Fitting a minibinder to UPF0102 protein G4N92_00195

The site on this Anaerolineae protein, UPF0102 protein G4N92_00195, mixes oily and charged side chains across helix and strand. A binder has to cover the nonpolar patches without stranding the nearby charges. No binding was measured; every structure and effect here comes from a computational prediction.

Target sequence: MTKANKNLGKWGERQAAQYLIRAGIEIIEHNYYTPHGEIDLIGREEQQLIFFEVKTRTGSAFGNPEEAVTPKKKQHLINSALFYLQEHCENEPDWRIDVIAIKRKANQELEILWFKNAIEY

Starting binder, 71 residues: QRRLTSQEVLEKLRERLIRKGIPGAAYVYSVLAAAVRYGGSPKTLKWLYRTLVPDDEDFESDAADFDDDDQ

The starting binder meets the target mainly through helices 2 and 3. Helix 2 lies against target I21, E26, I28 and R44. Binder S41 and T44 hydrogen-bond to target E29, and binder W47 nestles among target E13, R14, A17, H30 and L41. Each candidate is built from the current lead, initially this design, and compared with it. All substitutions are in the binder.

The first candidate is R16Y, at a helix 1 arginine with no steady target contact. Predicted affinity improves, and this becomes the current lead. Y16 also stays off the target, but binder W47 gains a backbone hydrogen bond to target R14. The effect is presumably indirect, perhaps through helix packing.

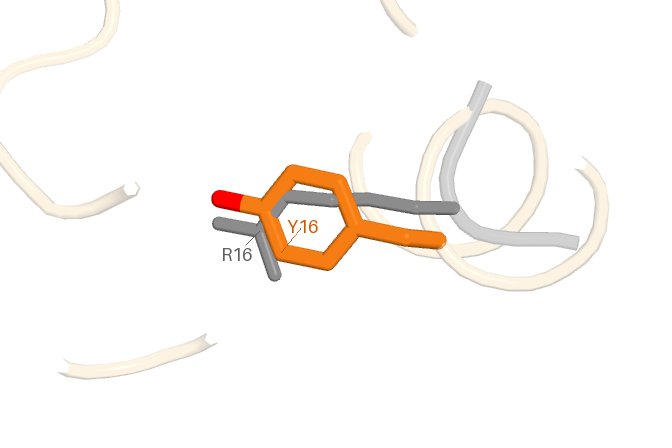
R16Y, with no target residue near enough to draw; close-ups show the old side chain in gray, the new in orange and target residues in blue. Each close-up shows one of several predicted models, with close polar atoms joined by dashes; the text counts only contacts that most of the models share.

L45A shortens a helix 3 leucine that makes no lasting contact with the target. The model rates it stabilizing for binding, and it is kept. A45 makes no contact either, but its neighbors shift. Binder G40 gains a backbone hydrogen bond to target E29, and binder T44 trades packing against target H30 for I28. The binder's R37 salt bridge to target E26 and S41 hydrogen bond to E29 are lost. The smaller residue may let the helices settle differently.

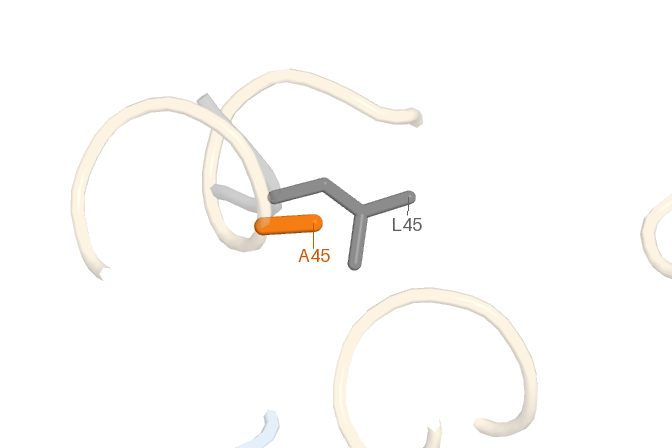
L45A, with no target residue within drawing range.

G39D and T51S come together. Loop residue G39 grazes target I28 and E29, while T51 in helix 3 rests against target R14 and Q18. With both applied, predicted binding goes down sharply. The model cannot place the binder reliably. Aspartate may be repelled by target E29, and serine gives up a packing methyl, but the effects cannot be separated.

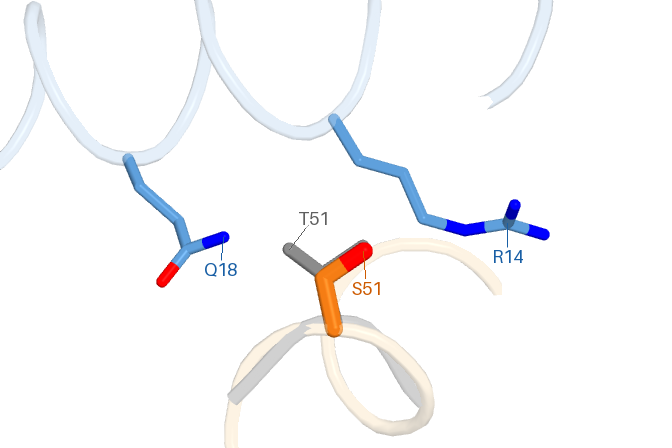
T51S laid onto the earlier design's pose, beside target R14 and Q18.

T51V replaces the hydroxyl of that same threonine, next to target R14 and Q18, with a methyl. Affinity is expected to decrease, so the current lead stands. V51 keeps both contacts and adds a backbone hydrogen bond to Q18, while target E29 swaps its bond with binder G40 for one with S41. These contacts do not explain the decline.

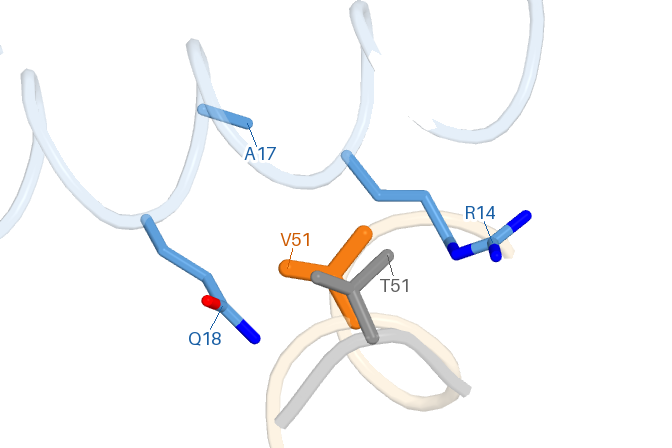
T51V with target R14, A17 and Q18.

K43F alters a helix 3 lysine that only brushes target H30 and N31. Predicted affinity is greatly reduced, and no dependable complex emerges. A hydrophobic ring may be a poor match for this polar edge of the site.

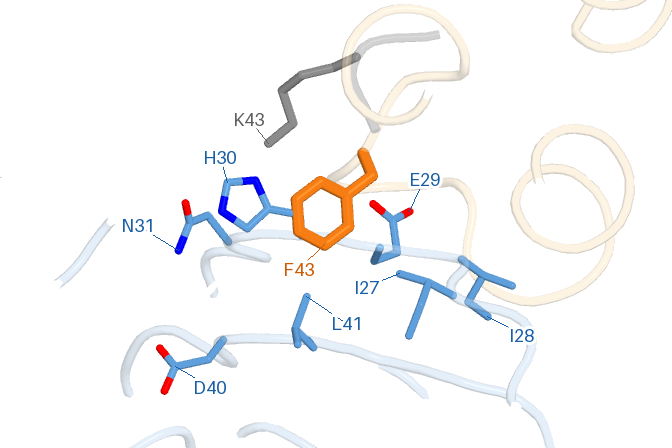
K43F superimposed on the earlier pose, near target residues including E29, H30 and N31.

F66Y adds a hydroxyl to a loop phenylalanine with no steady hold on the target. The computed verdict is destabilizing for binding. Y66 remains out of contact, yet binder G40 loses its bond to target E29 and binder T44 leaves target I28. A small rearrangement may be reaching the interface.

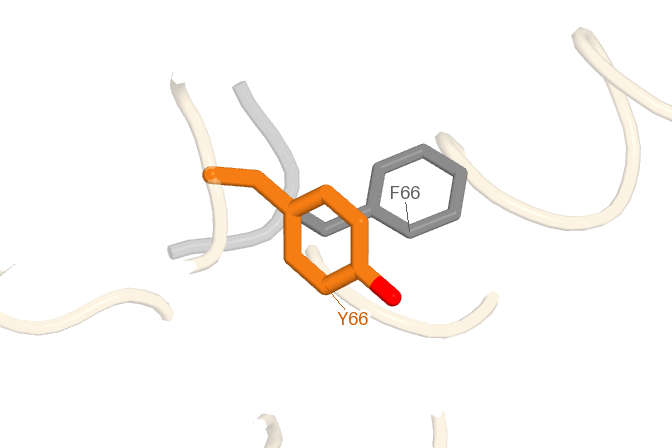
F66Y, with no target residue close enough to show.

The next candidate combines Y38R, G39N and T51E. Y38 in helix 2 lies against target I28 and R44, G39 skims I28 and E29, and T51 meets R14 and Q18. With these applied, modelled binding falls steeply, leaving no trustworthy placement. Replacing an aromatic ring with a positive charge beside target R44 is a plausible cause, though either other substitution could contribute.

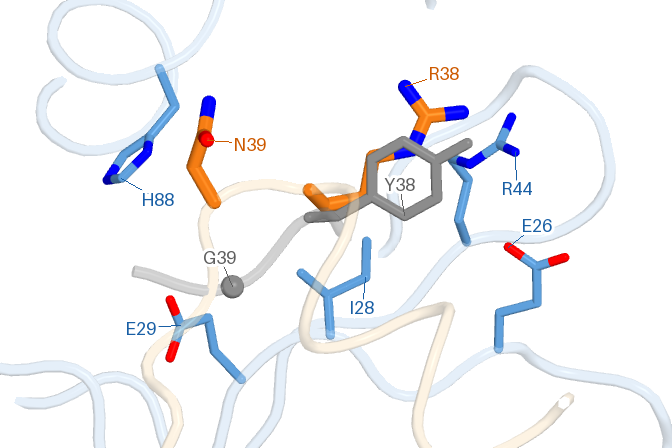
Y38R and G39N with target E26, I28, E29, R44 and H88.

A63F enlarges a helix 4 alanine that does not steadily touch the target. Affinity is predicted to decrease greatly, and the model finds no convincing arrangement. The ring might crowd the binder's own fold; target contacts offer no explanation.

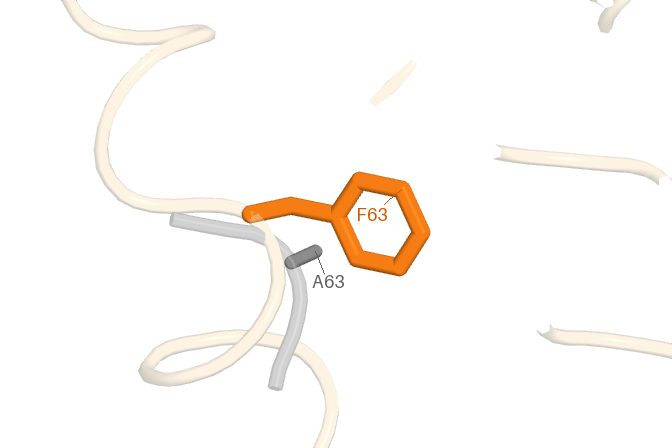
A63F, with no target residue nearby to draw.

L13I is tried with T51V and F66Y. L13 in helix 1 and F66 lack steady target contacts, and T51 sits against target R14 and Q18. Predicted affinity improves, and all three carry forward. V51 keeps its packing and adds the backbone bond to Q18, while I13 and Y66 stay clear. Binder S41 gains backbone and side-chain bonds to target E29, as G40 loses its bond and T44 leaves target I28. T51V and F66Y each fared worse alone, so L13I seems to matter, either by itself or by changing how they are accommodated.

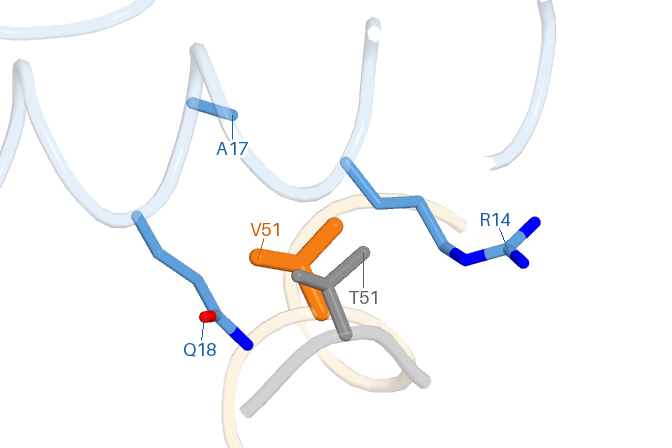
T51V in this candidate, beside target R14, A17 and Q18.

G39D, G40Y, S41Y and W47H form one candidate. The loop glycines lightly touch target I28, with G40 also near E29. S41 hydrogen-bonds to target E29, and W47 spans target E13, R14, A17, H30 and L41. The set is computed to be strongly destabilizing for binding, with no reliable docking. It removes loop flexibility, the serine hydroxyl and much aromatic surface at once, so no single cause can be assigned.

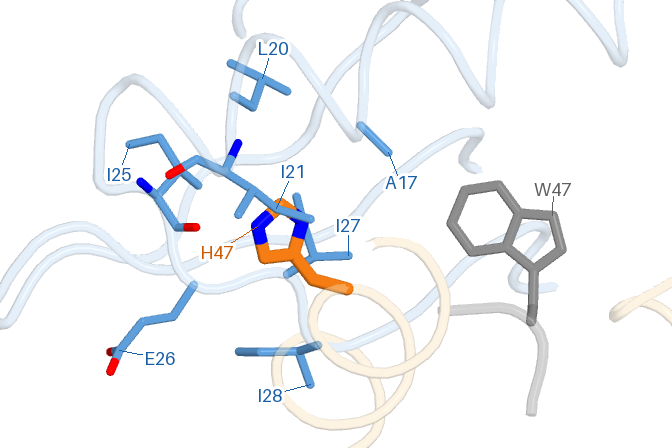
W47H laid onto the earlier pose, with target residues including A17, I21 and I27.

T5S trims a methyl from a loop threonine just before helix 1, without steady target contact. Predicted binding goes down a long way. S5 is likewise out of contact, and nothing at the interface accounts for so large an effect.

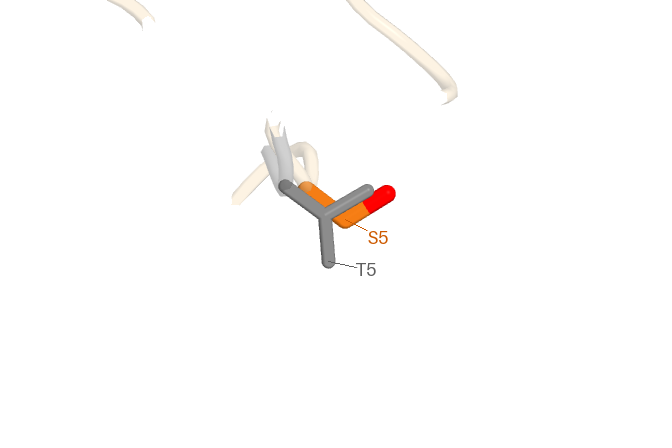
T5S, with no target residue in drawing range.

A34P, L48I and V51Y alter residues that lean on the target: A34 on E26, L48 on I27, and V51 on R14 and Q18, with a backbone bond to the latter. Affinity is expected to decrease sharply, and the binder's position becomes uncertain. Proline probably disrupts helix 2, though the branched isoleucine or bulky tyrosine could also fit badly.

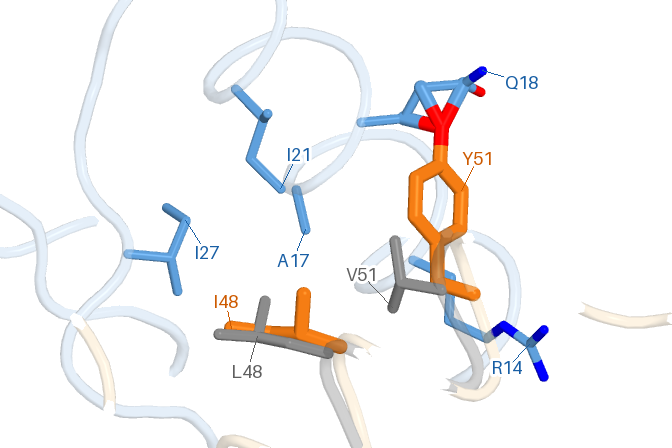
V51Y and L48I with target R14, A17, Q18, I21 and I27.

S6A and D67A remove polar groups from helix 1 and a late loop, neither in steady contact with the target. Predicted affinity improves, and the pair joins the current lead. The alanines add no contacts. Greater helix propensity at position 6 or less negative charge in the acidic tail might help, but neither is tested alone.

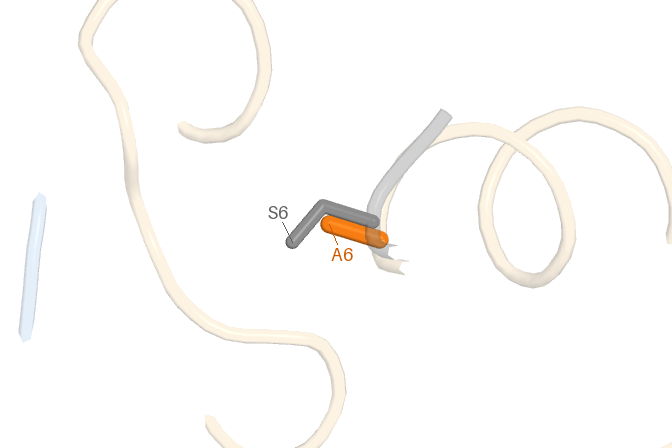
S6A, with no target residue close enough to appear.

K43I replaces the lysine at the fringe of target H30 and N31. The model judges it severely destabilizing for binding and cannot settle on a complex. As with phenylalanine, a nonpolar side chain seems ill suited to this edge.

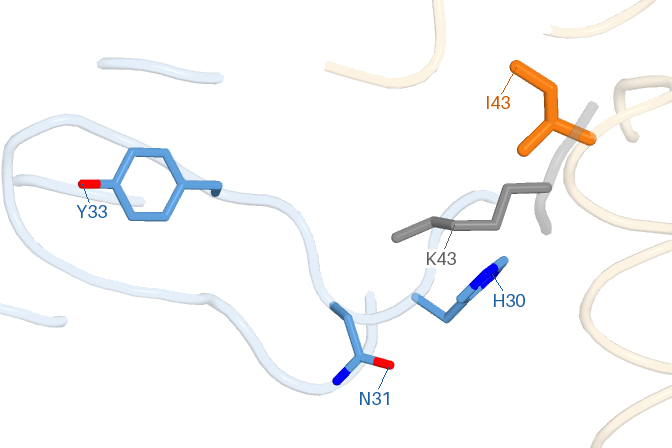
K43I near target H30, N31 and Y33.

L17M, I18E, Y38W and D62E are applied together. Only Y38 has steady target contacts, with I28 and R44; the others sit in helices 1 and 4. Predicted binding goes up, making this the current lead. W38 keeps both contacts and hydrogen-bonds to target E26, and binder R37 regains its salt bridge to E26. The other new residues stay off the target. An indole offers both a broad face and a hydrogen-bond donor, so W38 is a plausible contributor, though it is not isolated.

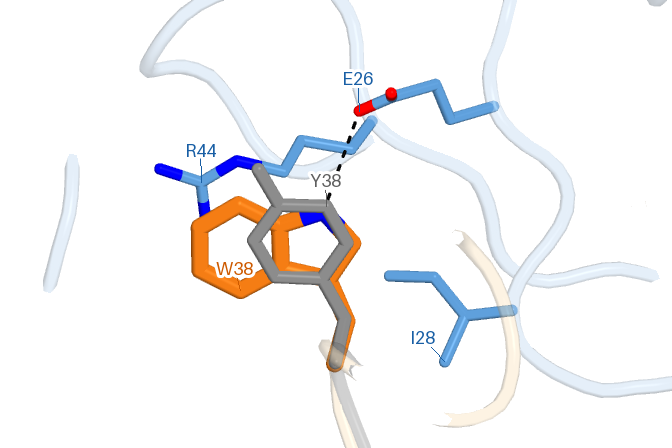
Y38W with target E26, I28 and R44.

K43E reverses the charge of a lysine that now hydrogen-bonds to the backbone of target H30. Affinity is expected to stay about level, and the current lead is retained. E43 has no steady target contact, so that bond appears dispensable. Given the phenylalanine and isoleucine results, polarity may matter more here than the sign of the charge.

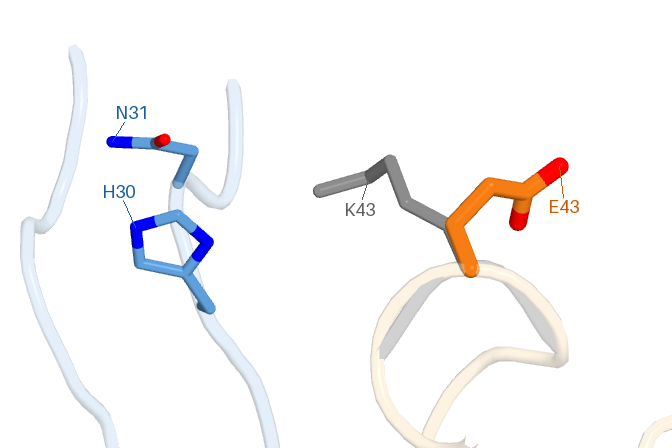
K43E beside target H30 and N31.

T44R changes a helix 3 threonine that fits against target E29 and hydrogen-bonds to both it and the H30 backbone. Predicted affinity is greatly reduced, with no credible bound arrangement. Arginine could in principle pair with glutamate, but it is probably too long to reproduce these close-range bonds.

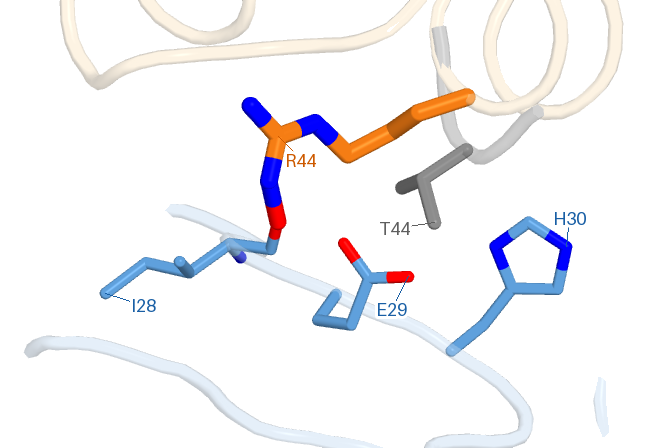
T44R with target I28, E29 and H30.

The best design overall carries S6A, L13I, R16Y, L17M, I18E, Y38W, L45A, T51V, D62E, F66Y and D67A. It is predicted to bind far better than the start, with a confidently modelled interface.

Final binder: QRRLTAQEVLEKIREYMERKGIPGAAYVYSVLAAAVRWGGSPKTAKWLYRVLVPDDEDFESEAADYADDDQ

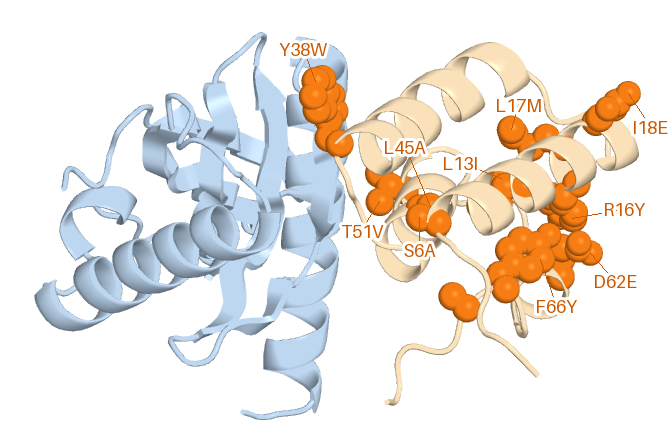
The final complex, with the target pale blue, the binder pale orange and side chains that differ from the start as orange spheres.

The predictions favor a binder that combines nonpolar cover with well-placed polar partners. Binder V31, A34, A35 and L48 supply aliphatic surface against target I21, E26, I28 and I27, respectively. A large aromatic at binder position 38 covers target I28 and R44, and tryptophan there joins binder R37 in engaging target E26. Small hydroxyl residues at binder positions 41 and 44 serve target E29. Binder W47 bridges the target's helix and strands, and a compact valine or threonine at position 51 meets target R14 and Q18, with valine helpful only in combination.

The predictions disfavor hydrophobic residues at binder position 43 and arginine at 44. Replacing the loop glycines or W47, or putting proline in helix 2, also looks risky, although that evidence comes only from combined substitutions. Positions off the interface need care too: several gains arise there, but so do the large predicted losses from T5S and A63F.